# Side-chain swaps in a minibinder against a bacterial lipoyl-binding domain

The target was a bacterial lipoyl-binding domain-containing protein, of which the sequence shown may be a single domain. The binding site spanned several strands and adjoining loops, with nonpolar side chains set among charged ones. All structures and outcomes here were computed, so helping or hurting refers to a predicted interface and not to measured affinity.

Target sequence: MIELVISQEEWPAEQQVDGMVAEWKAAVGDTVKLGETILEIVVVKTNMEVPAPVSGILQEICVAKGELFKPETVLARIG

Starting binder, 85 residues: SQNEYRENIQIVIDFFQEQYDELEDELNDAIDDGDPDDEINRIESFMEAYQIRIDKLKSALASDDAEIKKTAEKYSSLAEWVLSQ

Folding the sequences together gives this model.
């Protein structure tokens, strides 16, 4: 089981502002491919496309659309 | 203070409303331009995310002092960013 996270190093640069989930492009139960954009988030005014870190099945969404999260938060599980 | 907490929540509401309003203009332009369905759906998803946040923040302002404080603390970094602009 692989956890989808966005590290502090990947965070869109300038502020320690929480991200917001804007769109899940896959649903629980979907097969995703390594590198496929599966999520888009917003940090302040910066949009960030988030790729799947592995190929597999999206097992769990941990942060729903419209919710805030910090760097290093587990966003999803793929396995 | 409770007054500062409420003010910071309102600052974030106003900021999210501005983002929503910009996306609404973007949506209208995308529709007028005949943009693909997936782009229209993307804009609508972003608008919905902001509306969810706006609605929850407004609900928090109508709640008790403990919920207002908790909410203001959750958004403190964003409120600080908005105030610094």

Helix 2 of the starting binder lay across the target's strands. Its F46 rested on target A22, E40, V42 and N47, and its R53 bonded to the backbone of target G66 and paired with target E67. Helix 1 reached the target's V44–K45 loop, while helix 3 met target Q16, V17, V44 and L68. Each candidate carried one or two swaps in the binder and was compared with the incumbent, the best design up to that point.

## The charges at target E40 and K45

The first candidate combined R42Q and I52L, both in helix 2, and was expected to hurt severely. Binder R42 had formed a salt bridge with target E40, and I52 had rested against target G66. After the swaps, the binder could not be placed with confidence. Glutamine lacks the charge needed for that bridge, which is a plausible cause, but the two swaps could not be judged separately.

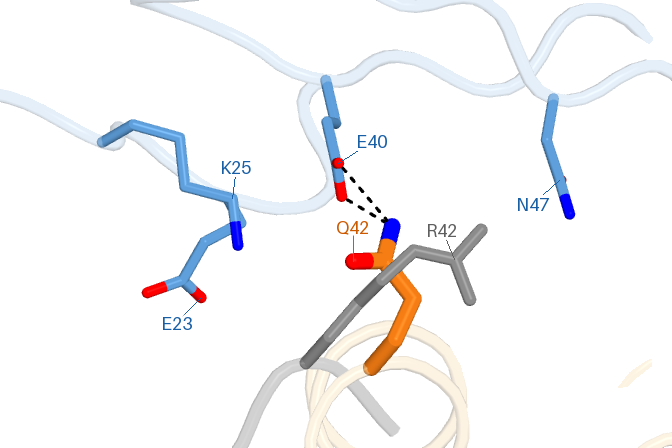
R42Q is shown with target E23, K25, E40 and N47, with the old side chain in gray, the new one in orange and target residues in blue. Dashes in these pictures mark polar contacts in a single prediction; the text goes by what most predictions agree on, which may be fewer bonds.

Q19E, in helix 1, was expected to help. The binder's glutamine had only grazed target K45, whereas the glutamate lay against it and formed a salt bridge. The two side chains are nearly the same size, so the benefit probably came from placing a negative charge beside the lysine. This candidate became the incumbent.

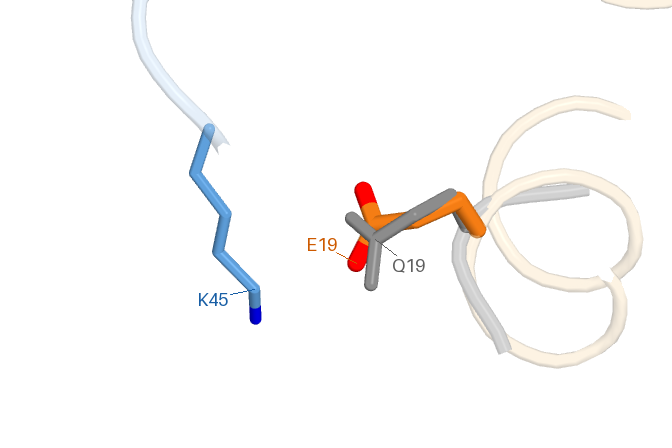
Q19E is shown with target K45.

## The A22 strand and the V44–K45 loop

S45P, in helix 2, was expected to hurt badly. In the incumbent, binder S45 hydrogen-bonded to the backbone of target A22 and to target K65, and it touched target E23. Proline kept only the E23 contact. Nearby, binder A49 shifted from target M20 to A22, and binder I52 left target G66. Proline has no hydroxyl and tends to distort a helix, and either property could have contributed.

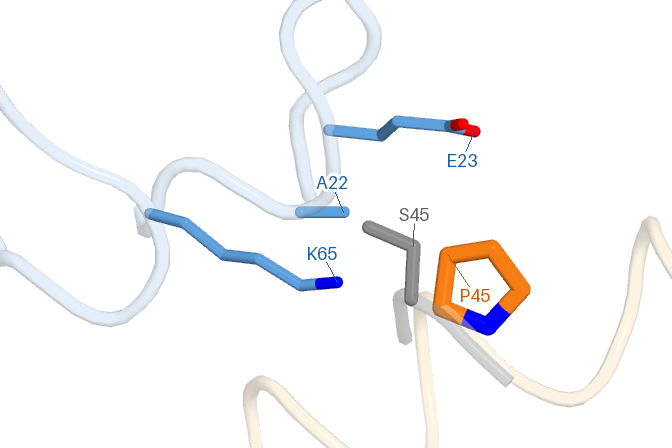
S45P is shown with target A22, E23 and K65.

Pairing S45F with L78F was also expected to hurt greatly. The first swap replaced the hydrogen-bonding serine with a bulky ring, and the second enlarged a helix 3 leucine that had rested on target V17. No reliable binding geometry emerged. Crowding at either position was conceivable, and neither swap could be blamed alone.

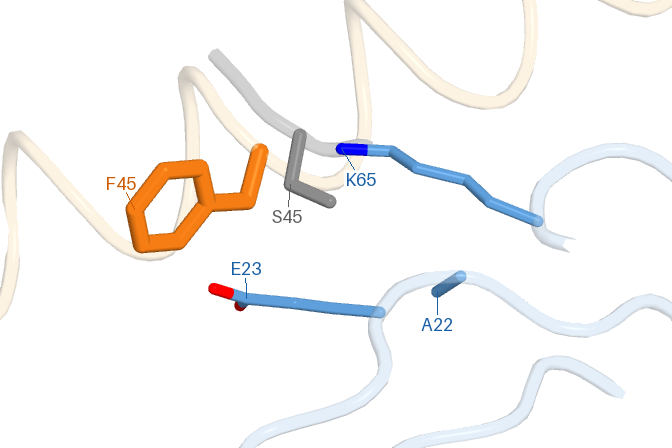
S45F is shown with target A22, E23 and K65.

The helix 1 swap F15I was expected to hurt. Binder F15 had covered both V44 and K45 of the target, but isoleucine reached only K45. The broad aromatic ring apparently spanned this loop better than a shorter, branched side chain did, even though both are hydrophobic.

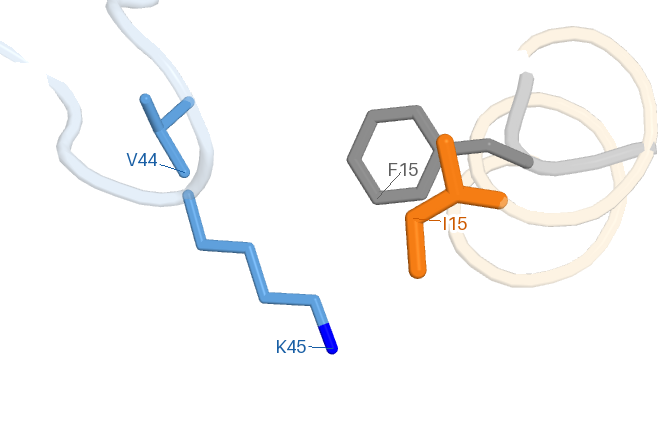
F15I is shown with target V44 and K45.

S45L, made on its own, was expected to hurt substantially. Leucine could not reproduce the serine's hydrogen bonds to target A22 and K65, and the model found no dependable placement for the binder. Since leucine is well suited to helices, helix distortion was an unlikely explanation here. Together with the proline result, this suggested a need for a small polar side chain beside the target's backbone.

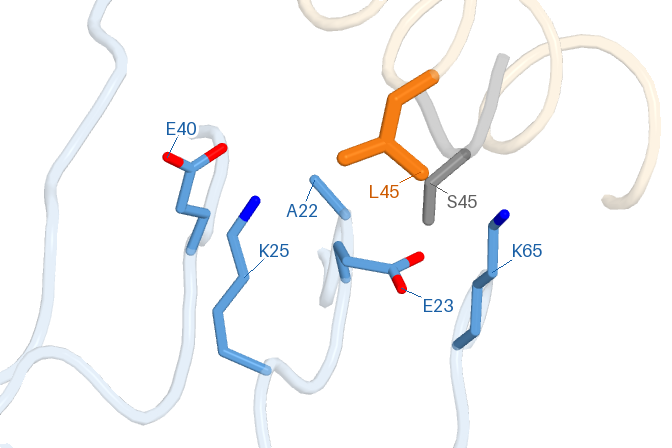
S45L is shown with target A22, E23, K25, E40 and K65.

At the binder's C-terminus, Q85K was expected to hurt. The glutamine had made no consistent contact with the target, while the lysine brought a positive charge close to target K45. Repulsion was the likely cost, in keeping with the earlier benefit of an acidic residue near the same lysine.

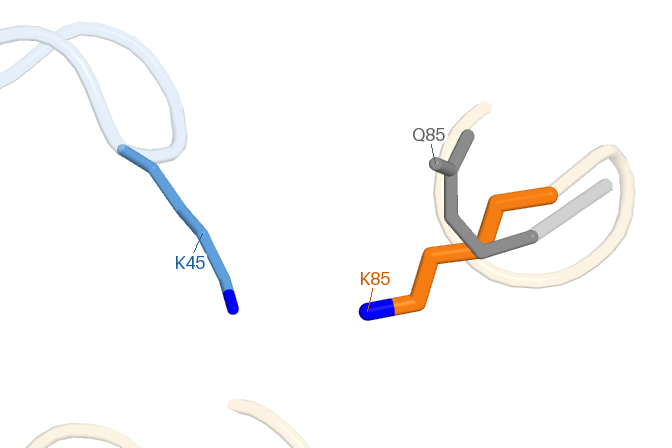
Q85K is shown with target K45.

## The M20 patch and the surrounding charges

A49S, in helix 2, was expected to hurt heavily. Binder A49 had sat against target M20 and K65, and with serine in its place the complex could no longer be modelled confidently. Serine adds little volume, so polarity seemed the likelier problem. A hydroxyl pressed against methionine would give up water without necessarily finding a new hydrogen-bond partner.

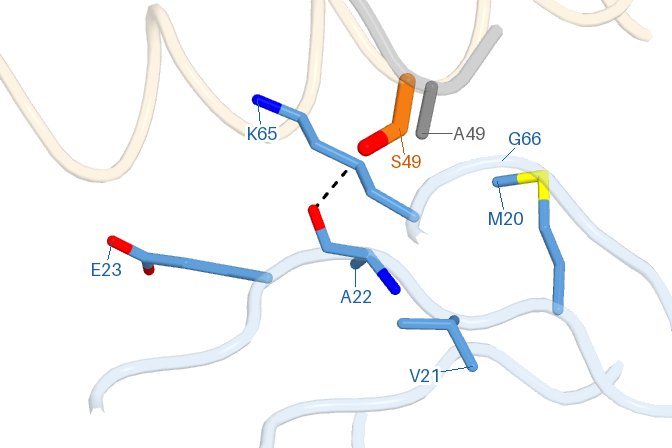
A49S is shown with target M20, V21, A22, E23, K65 and G66.

The single swap R42H was expected to hurt considerably. Histidine still touched target E40 and hydrogen-bonded to it, but the arginine's salt bridge was gone. Binder R53 also stopped packing against target E67, and binder A49 gained contact with target A22. A short, mostly neutral side chain seemed a poor substitute for a long cation, consistent with the earlier candidate containing R42Q.

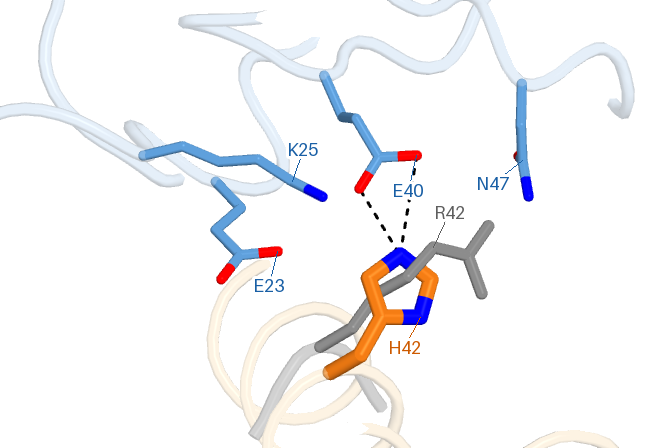
R42H is shown with target E23, K25, E40 and N47.

A49Q was likewise expected to hurt severely. It put a long polar side chain where the binder's alanine had met target M20 and K65, and the binder's position became uncertain. Added bulk may have played a part, but the feature shared with A49S was a polar group directed at a largely nonpolar patch.

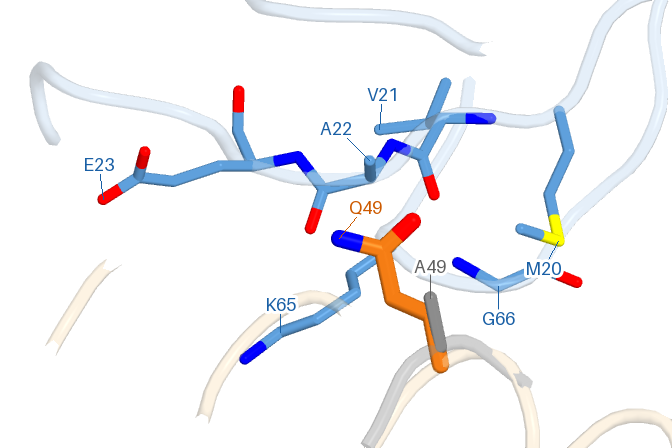
A49Q, laid onto the earlier design's pose, is shown with target M20, V21, A22, E23, K65 and G66.

Together, E19S and S45I were expected to hurt badly. The former removed the charge that paired with target K45, and the latter removed the hydroxyl that bonded to target A22 and K65. No credible arrangement of the complex was obtained. Both losses were plausible causes, and their shares remained unresolved.

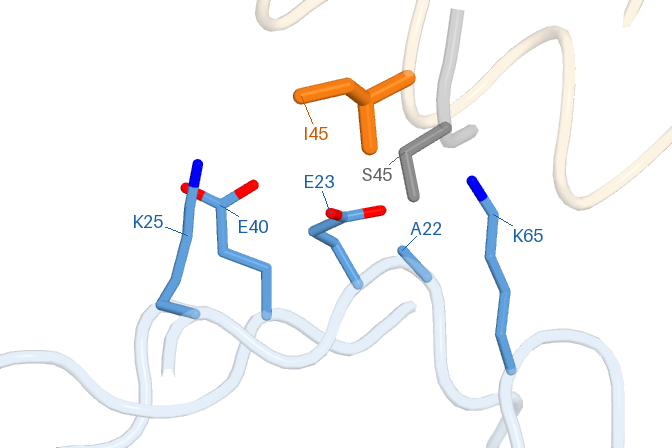
S45I is shown with target A22, E23, K25, E40 and K65.

E19L alone was expected to hurt by a wide margin. Leucine still lay against target K45, as the binder's glutamate had, but could not form the salt bridge. Glutamate had now outperformed both glutamine and leucine, which suggested that charge mattered more at this position than contact with the lysine's hydrocarbon stem.

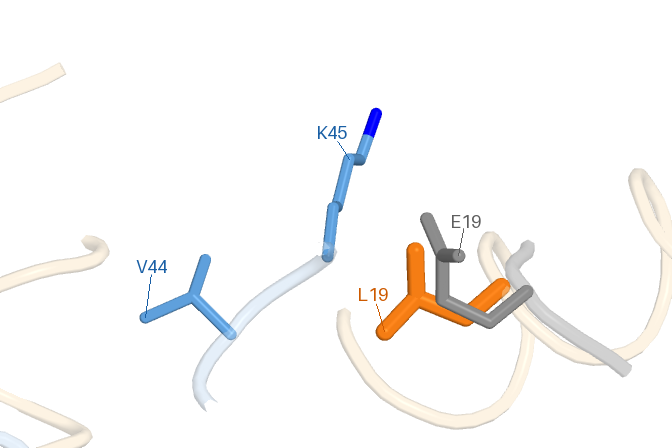
E19L is shown with target V44 and K45.

In helix 2, E48M was expected to hurt greatly. Binder E48 had lain alongside target K65 and formed a salt bridge with it. Methionine offered comparable length without the charge, and the prediction did not settle on a trustworthy complex. This target lysine, too, appeared to need an acidic partner.

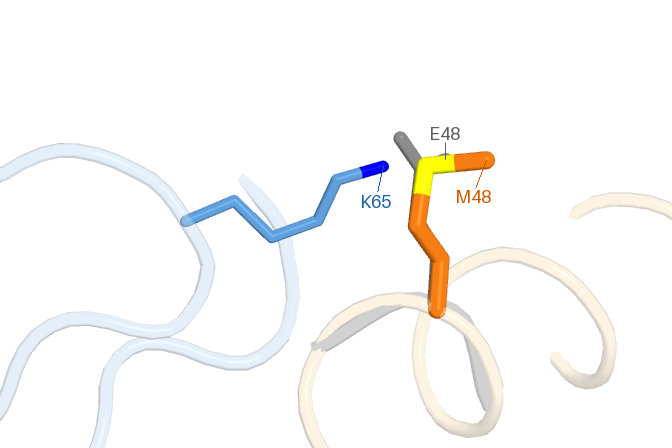
E48M is shown with target K65.

## Helix 3 and the C-terminal end of helix 2

S77R, in helix 3, was expected to help. Binder S77 had hydrogen-bonded to the backbone of target Q16 and touched target V17. Arginine retained a bond to that backbone and rested on Q16 instead of V17. Its long side chain may have fitted better along this polar loop, although the modest change in contacts did not establish a cause. The new incumbent carried Q19E and S77R.

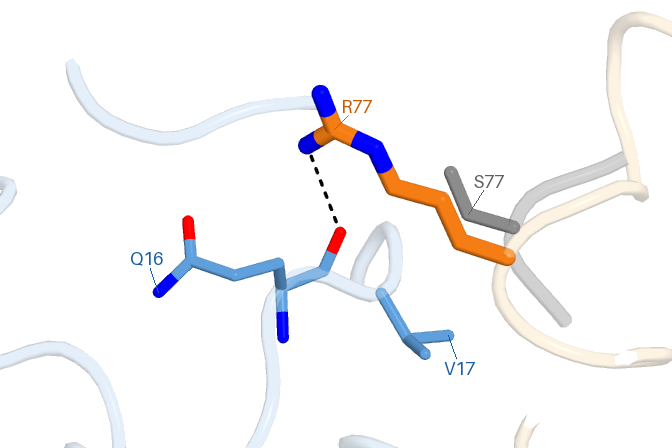
S77R is shown with target Q16 and V17.

S59K, in helix 2, was expected to make little difference. Neither serine nor lysine engaged the target consistently, so the added charge had no evident partner to attract or repel. Binder W81 picked up a contact with target Q15 without apparent benefit, and the swap was not retained.

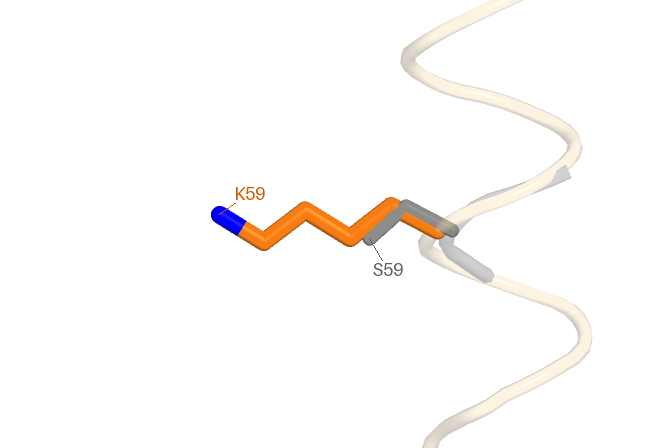
S59K is shown with no target residue close enough to be drawn.

The combination of K56E in helix 2 and L78I in helix 3 was expected to help. Binder K56, paired with target E67 in the starting design, only brushed it in the incumbent, and glutamate made no lasting target contact. Binder L78 had rested on target V17 and V44, whereas isoleucine met target L68, and binder W81 gained contact with V17.

Other changes looked less favorable. Binder S45 lost its bond to target K65, binder I52 left target G66, and binder R77 came near the like charge of target K70. Better nonpolar packing along helix 3 may have outweighed these, but neither swap was tested alone. Both were carried forward in the new incumbent.

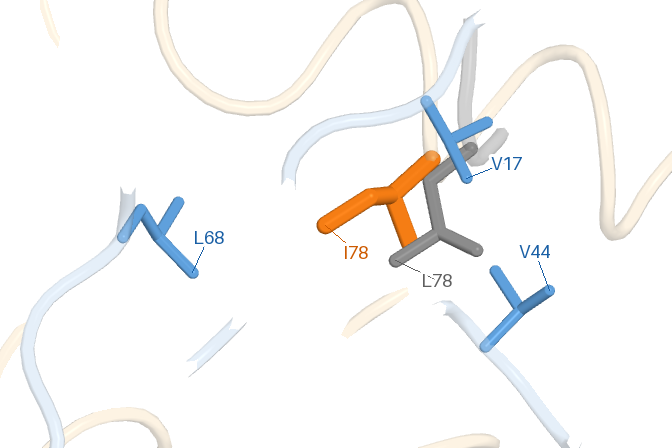
L78I is shown with target V17, V44 and L68.

## Helix 2 beside target M20 and K65

A49I was expected to hurt. In this incumbent the binder's alanine touched only target M20, while isoleucine also reached target A22, K65 and G66. New contacts appeared elsewhere, including binder F16 with target M20 and a salt bridge from binder E22 to target K45. However, binder S45 stopped packing on target E23, as did binder E48 on target K65.

The larger side chain may therefore have nudged helix 2 out of its preferred position despite the added contacts. The penalty was milder than for serine or glutamine, which fitted a preference for nonpolar residues, although those swaps had been made on an earlier incumbent.

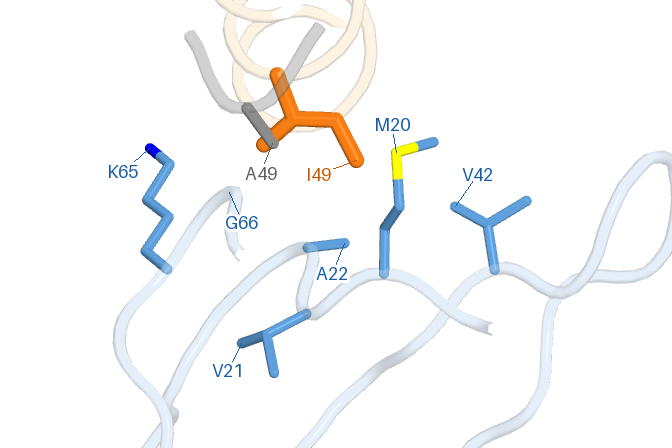
A49I is shown with target M20, V21, A22, V42, K65 and G66.

The charge reversal E48K was expected to hurt severely. The binder's glutamate had both packed against target K65 and paired with its charge, but lysine made only glancing contact. Closer packing of binder R42 on target E40 did not compensate. Because neutral methionine had also fared badly, loss of the salt bridge was the simplest shared explanation.

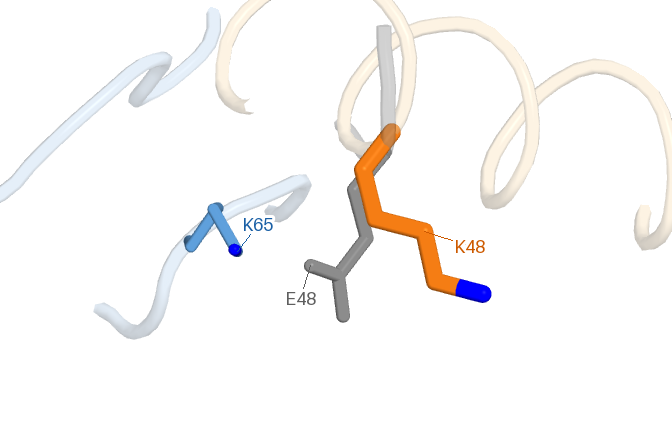
E48K is shown with target K65.

## The resulting interface

The best design overall carried Q19E, K56E, S77R and L78I. It was predicted to be far better than the starting binder, and its interface was modelled with confidence. In this model, binder R77 formed a salt bridge with target D18.

Final binder sequence: SQNEYRENIQIVIDFFQEEYDELEDELNDAIDDGDPDDEINRIESFMEAYQIRIDELKSALASDDAEIKKTAEKYSRIAEWVLSQ

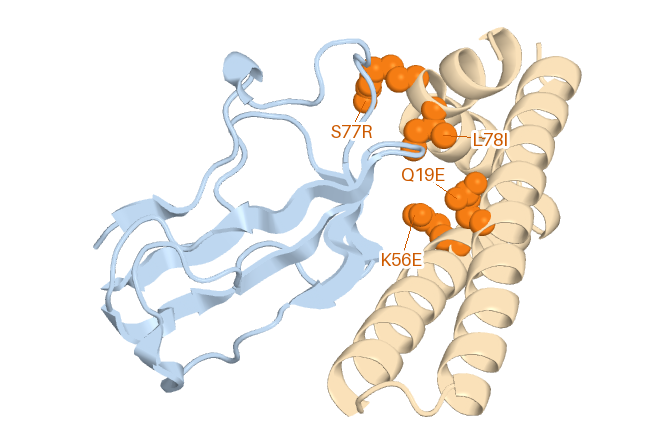
The whole final complex is shown with the target in pale blue, the binder in pale orange and side chains that differ from the start as orange spheres.

## What the target wanted from a binder

The predictions favored complementary charges around the site: glutamate at binder position 19 for target K45, glutamate at 48 for target K65, and arginine at 42 for target E40. Along helix 2, they favored a small hydrogen-bonding serine at 45 beside the backbone of target A22, and a small nonpolar alanine at 49 against target M20. Phenylalanine was preferred to isoleucine at binder position 15, over target V44 and K45, and arginine to serine at 77, beside target Q16 and D18. Isoleucine at binder position 78, facing target L68, was supported only in combination with K56E.

Several binder residues supported the modelled interface without being varied. F46 covered target A22 and V42, Y50 met target M20, R53 engaged target G66 and E67, K74 and Y75 lay on target L68, and W81 spanned target V17, V44 and K45.

The predictions disfavored removing the charge at binder positions 19, 42 or 48, placing proline or a large hydrophobic residue at 45, putting a polar or bulky residue at 49, and adding positive charge near target K45.